# Tuning a nanobody against a YcgL domain protein

A methionine sits on a loop of our target, and the starting nanobody gathers around its greasy, flexible side chain with tryptophans, a threonine and a leucine. The target is CVV10_02780, a YcgL domain-containing protein from Gammaproteobacteria. All structures and binding effects here come from computation rather than measurement.

Target sequence: MDDKRLLCTVYRSPKREGMYLYVRKDADLGELPEGLRKVFGAPALAMNLLLHAGRPLARVPVETVMTAIREQGFYLQMPPAESEPPLPLARNPDDA

Starting nanobody: EVQLVESGGGLVQAGGSLRLSCVASGIGASLDAMAWYRQPPGNERDWVATIVNKITQYADSVKGRFTVSRDNAKNTLYLQMNSLEPEDTATYYCWDLEKDIWGQGTLVTVSS

Here is the predicted structure of the unmutated complex.
Amino acid sequence: MDDKRLLCTVYRSPKREGMYLYVRKDADLGELPEGLRKVFGAPALAMNLLLHAGRPLARVPVETVMTAIREQGFYLQMPPAESEPPLPLARNPDDA
Amino acid sequence: EVQLVESGGGLVQAGGSLRLSCVASGIGASLDAMAWYRQPPGNERDWVATIVNKITQYADSVKGRFTVSRDNAKNTLYLQMNSLEPEDTATYYCWDLEKDIWGQGTLVTVSS
Repeated sequence: MDDKRLLCTVYRSPKREGMYLYVRKDADLGELPEGLRKVFGAPALAMNLLLHAGRPLARVPVETVMTAIREQGFYLQMPPAESEPPLPLARNPDDA
Repeated sequence: EVQLVESGGGLVQAGGSLRLSCVASGIGASLDAMAWYRQPPGNERDWVATIVNKITQYADSVKGRFTVSRDNAKNTLYLQMNSLEPEDTATYYCWDLEKDIWGQGTLVTVSS
């Protein structure tokens, strides 16, 4: 077994800008905690990514992500420093 | 309307411990998906810990030192902070991820 590499799928949250979900590529998203699914919304595929020590991630050590996926089935990347979410009622004037 | 109120902050010496509380109140209040953030003086608000159902995650800088937990009977989220360092000095905020609401913050100052 190759414990040094982990093929993962990254999803973007449509409900929370800046929130990403890392799972094993063939993960069943229905197994994720209900509270997570409610917060995250319908997952939008961002990319597939091979995780290993030679591929650093921008905001978090890659080993942290790999450990979380192996131990709990996912890693949830929380939004970075202060971001204002879009207003729910006003994305642009044409939507009003 | 749901409100979050943090408490338990204060002045502590390096190596010490504090426990922060975040009390949720109001109709529809729940603690199913919550997070702690902190804002060091003059800096951006940074993620500290998340709890979703029973699954917890921690920023690397606090892992092993901080523990998030909750008491649903009291509608209270806790952050136990051990082995505090001066770099932990910040205003700490709780965030209800489902309702997208924040508390007012509680100040923690860690002296060297």

Residues are numbered sequentially along each chain, not by an antibody scheme. That methionine is the target's Met78. Nearby, the binder's CDR2 lies against the target's Pro33, Gly35 and Leu36 and its Tyr75–Leu76 strand, while CDR3 reaches the target's Arg16. Every mutation is in the binder, and each variant is built on and compared with the template, meaning the best design so far.

## Asn53→Asp

With Asn53→Asp in place, the binder is predicted to outbind the template. In CDR2, Asn53 rests against the target's Pro33. Aspartate keeps that contact and adds hydrogen bonds to the backbone of the target's Glu34 and Gly35. This is where a helix begins, and such spots offer free backbone NH groups that plausibly suit a carboxylate. This variant becomes the template.

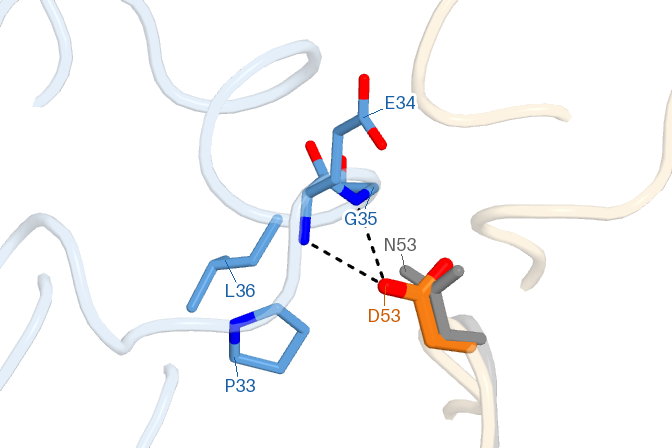
Asn53→Asp beside the target's Pro33, Glu34, Gly35 and Leu36, with the old side chain in gray, the new one in orange and target residues in blue. Each close-up shows one of several predicted models, with close polar atoms joined by dashes; some don't hold up in repeat predictions, and the text doesn't count them.

## Thr50→Lys, Val52→Tyr and Trp95→Glu

Here's what Thr50→Lys, Val52→Tyr and Trp95→Glu do in the model: they lower affinity sharply. In the template, Thr50 and Trp95 both touch the target's Met78, and Val52 sits against its Gly35 and Leu36. The variant has no reliable docked structure. Charges beside the methionine and a bulky ring against the helix could each be responsible, and we keep none of them.

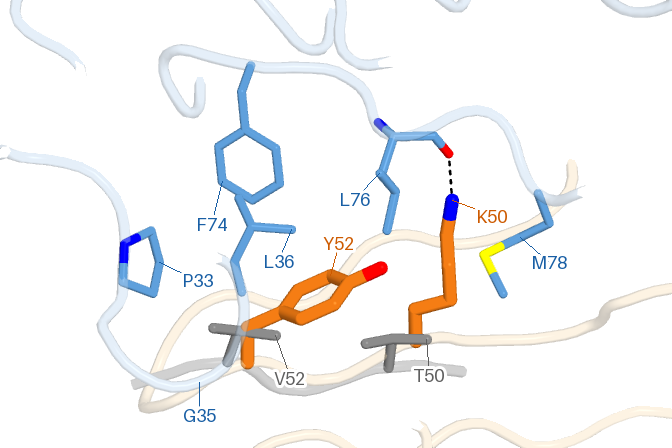
Val52→Tyr and Thr50→Lys, with the target's Gly35, Leu36, Leu76 and Met78.

## Ile55→Leu and Thr56→Ser

Introduce Ile55→Leu and Thr56→Ser and what you get is no real shift in predicted binding. In CDR2, Ile55 leans on the target's Pro33 and Phe74, while leucine keeps only Phe74. Serine, like threonine before it, just grazes the target's Gln72. Elsewhere, the binder's Ala33 meets the target's Val39. These conservative swaps seem to be tolerated, and the template stays.

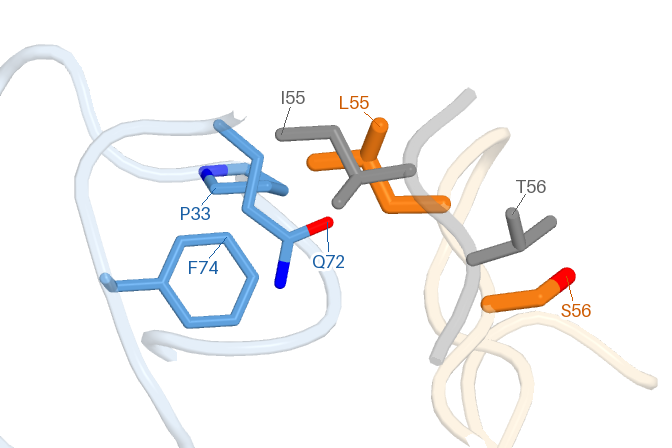
Ile55→Leu and Thr56→Ser near the target's Pro33, Gln72 and Phe74.

## Leu97→Ile

For the Leu97→Ile variant, we'd expect binding to be on par with the template's. Either side chain at this CDR3 position nestles against the target's Val39 and Met78, while the backbone hydrogen-bonds to its Arg16. The binder's Asp60 loses a hydrogen bond to the target's Thr64, at no evident net cost. Leucine stays in the template.

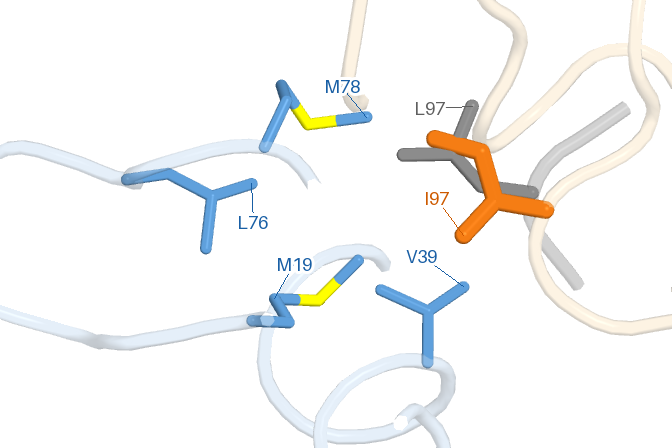
Leu97→Ile among the target's Met19, Val39, Leu76 and Met78.

## Leu97→Glu and Lys99→Tyr

Introduced into the template, Leu97→Glu and Lys99→Tyr produce a large predicted loss in binding. The model cannot place this variant with confidence. Lys99 only brushes the target's Arg16, so suspicion falls on Glu97, which would bring a charge to the nonpolar surface of the target's Val39 and Met78. The two aren't tested separately, and both are dropped.

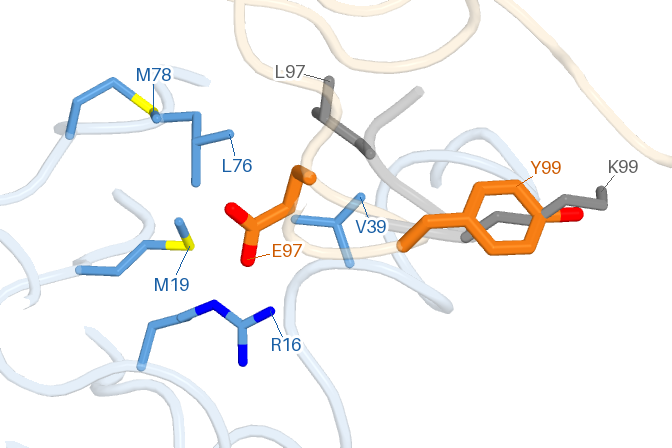
Leu97→Glu and Lys99→Tyr, with the target's Arg16, Val39 and Met78.

## Asp32→Glu and Glu98→Lys

With Asp32→Glu and Glu98→Lys in place, the binder appears to match the template in predicted affinity. Position 32, in CDR1, skims the target's Lys38 before and after. Position 98 trades contact with Lys38 for the target's Val39 but keeps its backbone hydrogen bond to the target's Arg16. That bond needs no particular side chain, which may be why a charge reversal passes unnoticed. The template is unchanged.

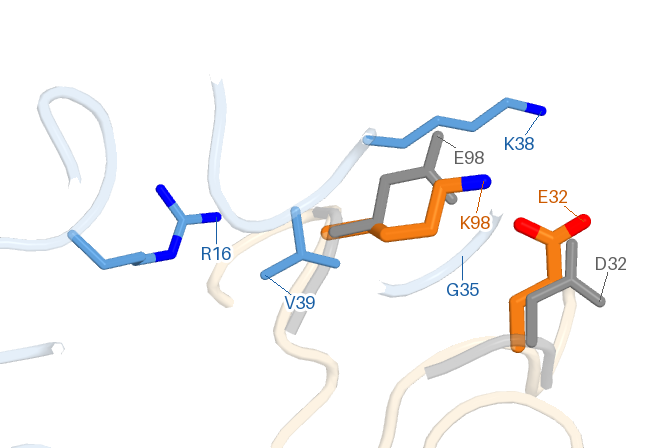
Glu98→Lys and Asp32→Glu beside the target's Arg16, Gly35, Lys38 and Val39.

## Val52→Ile and Ile55→Val

Here's what Val52→Ile and Ile55→Val do to this binder: they raise its predicted affinity. Ile52 brings an extra carbon to the same target residues, Gly35 and Leu36. The smaller Val55 holds on to the target's Phe74 and exchanges Pro33 for Gln72. CDR2 may simply fit more snugly this way, though neither mutation can claim the credit alone. Both join Asp53 in the template.

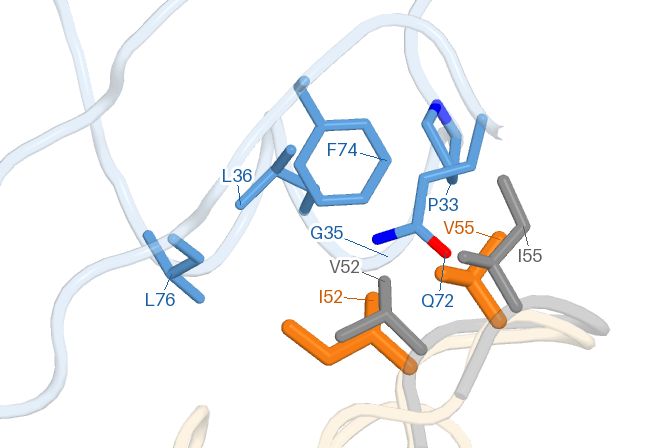
Val52→Ile and Ile55→Val against the target's Pro33, Gly35, Leu36, Gln72 and Phe74.

## Ile52→Leu, Asp53→Ser and Leu97→Ile

Introduce Ile52→Leu, Asp53→Ser and Leu97→Ile and what you get is a decline in modelled binding. Leu52 keeps the target's Leu36 but lets go of Gly35. Ser53 still hydrogen-bonds to the Gly35 backbone but gives up the target's Glu34 and Pro33. Ile97 keeps leucine's contacts and is neutral on its own earlier, so a looser CDR2 is the likelier cause. We stay with the template.

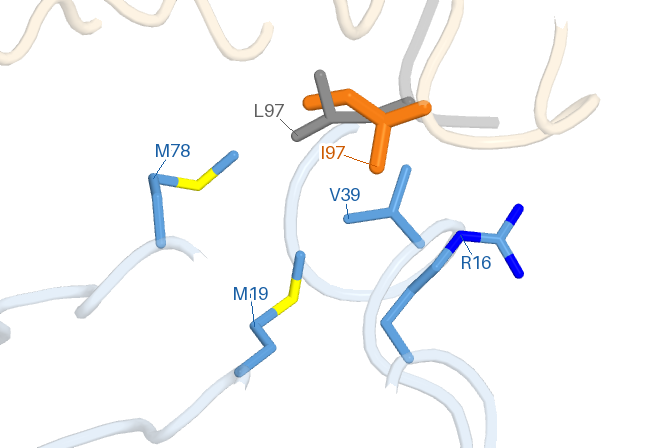
Leu97→Ile with the target's Arg16, Met19, Val39 and Met78.

## Asp53→Tyr, Leu97→Ile and Glu98→Asp

For the variant with Asp53→Tyr, Leu97→Ile and Glu98→Asp, we'd expect binding to be stronger than the template's. Tyr53 gives up aspartate's hydrogen bonds and lies against the target's Gly35, where the lack of a side chain may leave room for a ring. Ile97 keeps the target's Met78 but leaves Val39, which the binder's Ala33 and Ile52 now touch. The backbones of Ile97 and Asp98 still bond to the target's Arg16.

The contacts don't single out a cause, but they do show that hydrogen bonds from position 53 are dispensable. All three mutations enter the template.

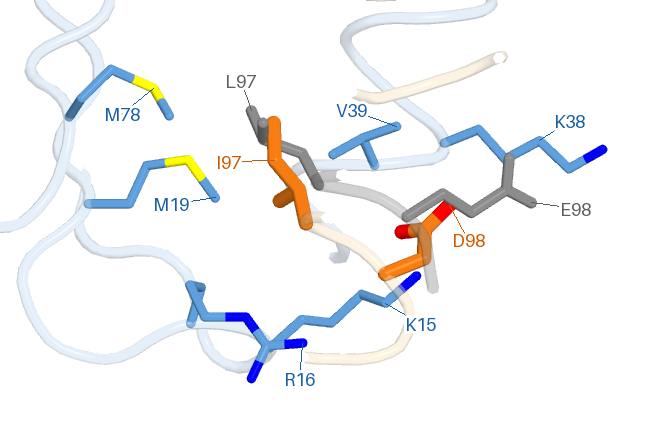
Leu97→Ile and Glu98→Asp near the target's Arg16, Lys38, Val39 and Met78.

## Gln57→Trp

Introduced into the template, Gln57→Trp produces a steep drop in computed binding. In CDR2, Gln57 lies along the target's Tyr75 and Leu76 and hydrogen-bonds to the Leu76 backbone. With tryptophan, no dependable complex emerges. A slim amide is well suited to the edge of a strand, and the big indole probably can't fit or bond the same way. Glutamine stays.

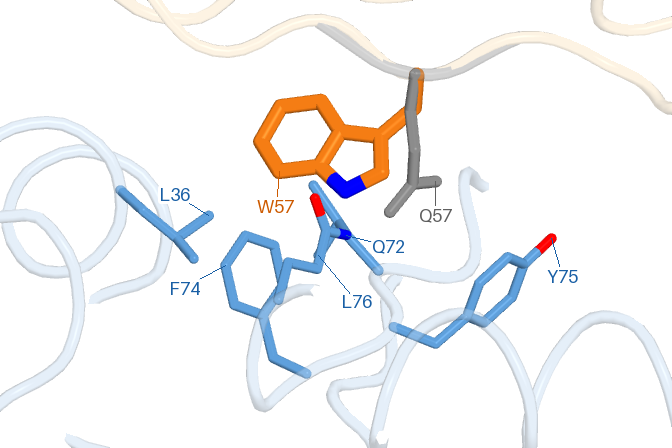
Gln57→Trp, laid onto the template's pose, by the target's Phe74, Tyr75 and Leu76.

## Ile97→Glu and Asp98→His

With Ile97→Glu and Asp98→His in place, the binder is predicted to underperform the template badly. The template holds the target's Arg16 through the backbone of both positions, and its Met78 through Ile97, but this variant finds no convincing pose. Position 98 has already accepted very different side chains, so a charge at 97 is again the main suspect. Neither mutation is kept.

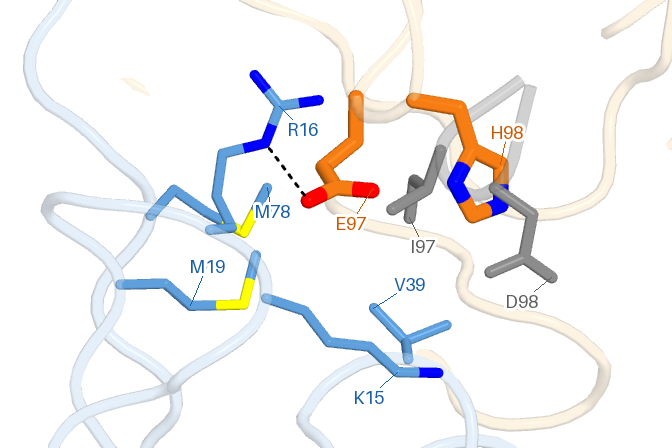
Ile97→Glu and Asp98→His, with the target's Arg16, Val39 and Met78.

## Ile52→Tyr, Gln57→Tyr and Ile97→Asn

Here's what Ile52→Tyr, Gln57→Tyr and Ile97→Asn do in the model: they cut affinity drastically. The binding mode becomes uncertain, so we can only reason from the template. Rings replace compact Ile52, against the target's Leu36 and Val39, and Gln57, on its strand, while a polar amide arrives beside its Met78. Any of these might be enough, and the template stands.

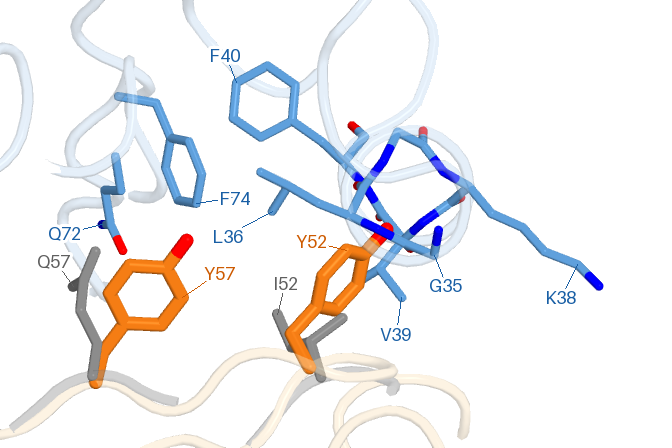
Gln57→Tyr and Ile52→Tyr, laid onto the template's pose, near the target's Leu36, Val39, Gln72 and Phe74.

## Gln57→Glu and Trp95→Phe

Introduce Gln57→Glu and Trp95→Phe and what you get is a severe decline in predicted binding. Both swaps look mild, yet the variant has no trustworthy pose. Glutamate has glutamine's shape but can't donate a hydrogen bond, which the target's Leu76 backbone may need. Phenylalanine may be too small to span the target's Arg16, Met78 and Pro79 as Trp95 does from CDR3. We can't divide the blame, and keep neither.

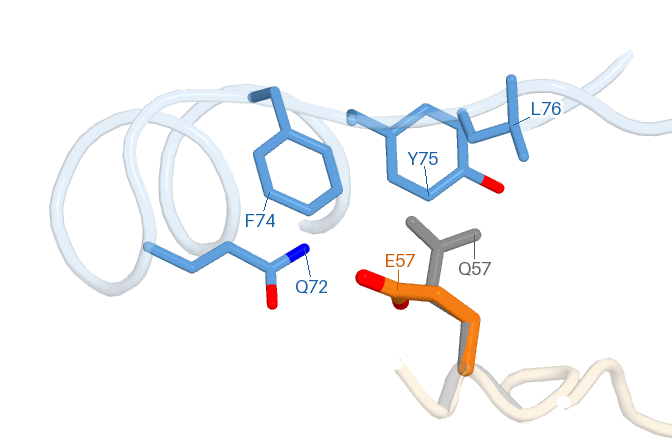
Gln57→Glu, laid onto the template's pose, beside the target's Gln72, Phe74, Tyr75 and Leu76.

## Thr50→Gln

For the Thr50→Gln variant, we'd expect binding to be much weaker than the template's. Glutamine still touches the target's Met78, but the binder shifts position and its Asp100 loses a salt bridge to the target's Arg16. A longer side chain here seems to push the partners out of register, which would also fit the earlier variant carrying Lys50. Threonine stays.

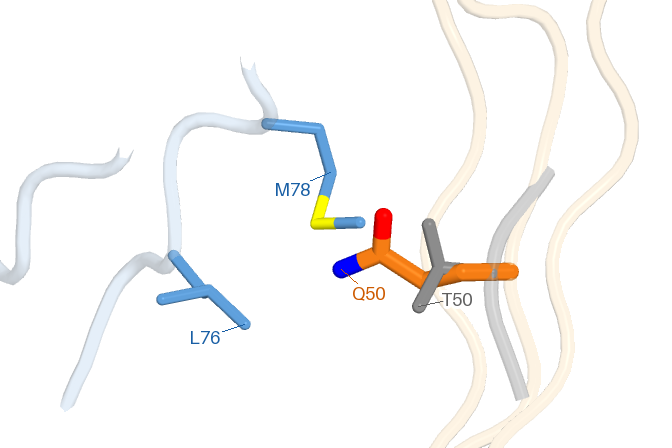
Thr50→Gln next to the target's Leu76 and Met78.

## Ile97→Leu

Introduced into the template, Ile97→Leu produces a loss in predicted binding. Leucine keeps the same contacts with the target's Met78 and Arg16, and Tyr53 gains the target's Val39, but neighboring Asp98 loses its backbone hydrogen bond to Arg16. Leucine and isoleucine are interchangeable in an earlier template, so the preference seems to depend on the surrounding residues. Isoleucine stays.

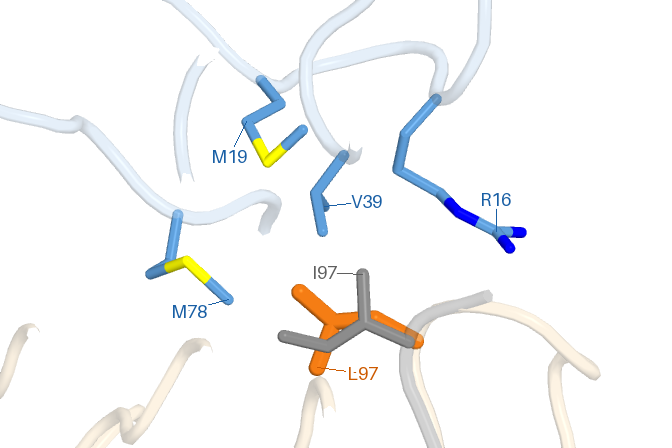
Ile97→Leu among the target's Arg16, Met19, Val39 and Met78.

## Ile97→Leu and Asp100→Tyr

With Ile97→Leu and Asp100→Tyr in place, the binder is predicted to fall far short of the template. Leu97 keeps isoleucine's contacts. Tyr100 touches the target's Arg16 and hydrogen-bonds to its Lys15 backbone, but can't form aspartate's salt bridge. Asp98 picks up a bridge to Arg16 instead, yet Trp95 slips off the target's Arg16 and Met78. Leu97 alone costs less, so Tyr100 likely adds to the damage. Both are discarded.

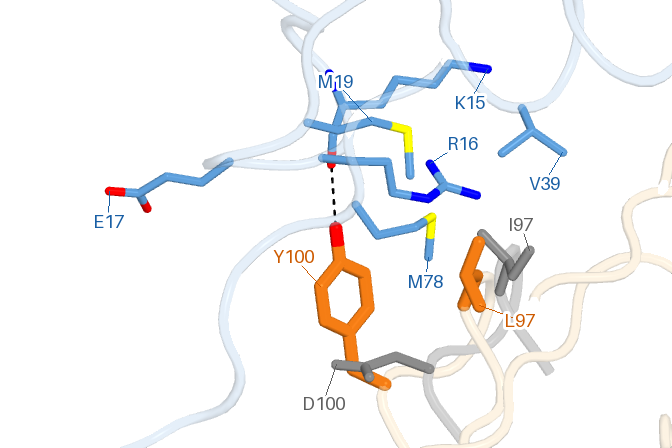
Ile97→Leu and Asp100→Tyr, with the target's Lys15, Arg16, Val39 and Met78.

## What this target wants from a binder

The best design overall carries Val52→Ile, Asn53→Tyr, Ile55→Val, Leu97→Ile and Glu98→Asp. It has a confidently modelled interface and is predicted to bind far better than the starting nanobody.

Final nanobody: EVQLVESGGGLVQAGGSLRLSCVASGIGASLDAMAWYRQPPGNERDWVATIIYKVTQYADSVKGRFTVSRDNAKNTLYLQMNSLEPEDTATYYCWDIDKDIWGQGTLVTVSS

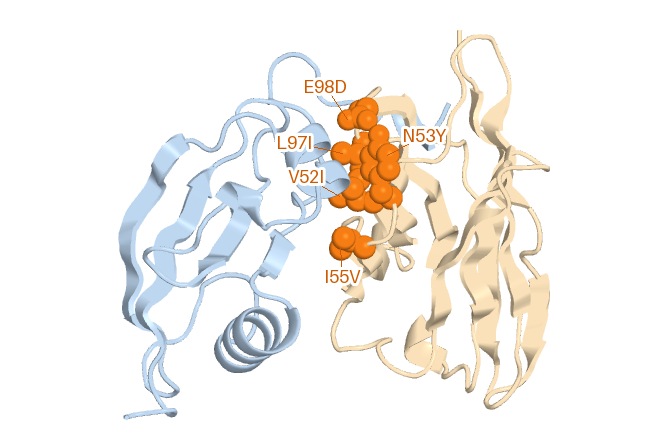
The final complex, with the target in pale blue, the binder in pale orange and side chains that differ from the start as orange spheres.

The predictions favor a close, mostly nonpolar collar around the target's Met78, made of the binder's Trp47, a small Thr50, a broad Trp95 and an aliphatic residue at 97, best as isoleucine in the final setting. They favor Gln57 on the target's strand, and Asp100 pairing with the target's Arg16 while the backbone of 97 and 98 also holds it. The framework's Tyr37 and Asp60 add hydrogen bonds to the target's Pro79 and Thr64, though neither is mutated here.

Against the target's helix and Phe74, the favored combination is compact, branched Ile52 and Val55 with Tyr53, and aspartate at 53 also scores above the original asparagine. Positions 32, 56 and 98 look forgiving.

The predictions argue against long side chains at 50, replacing Gln57 and giving up Asp100. On the evidence of combined mutations, they also disfavor rings at 52, polar or charged residues at 97, and anything smaller than tryptophan at 95.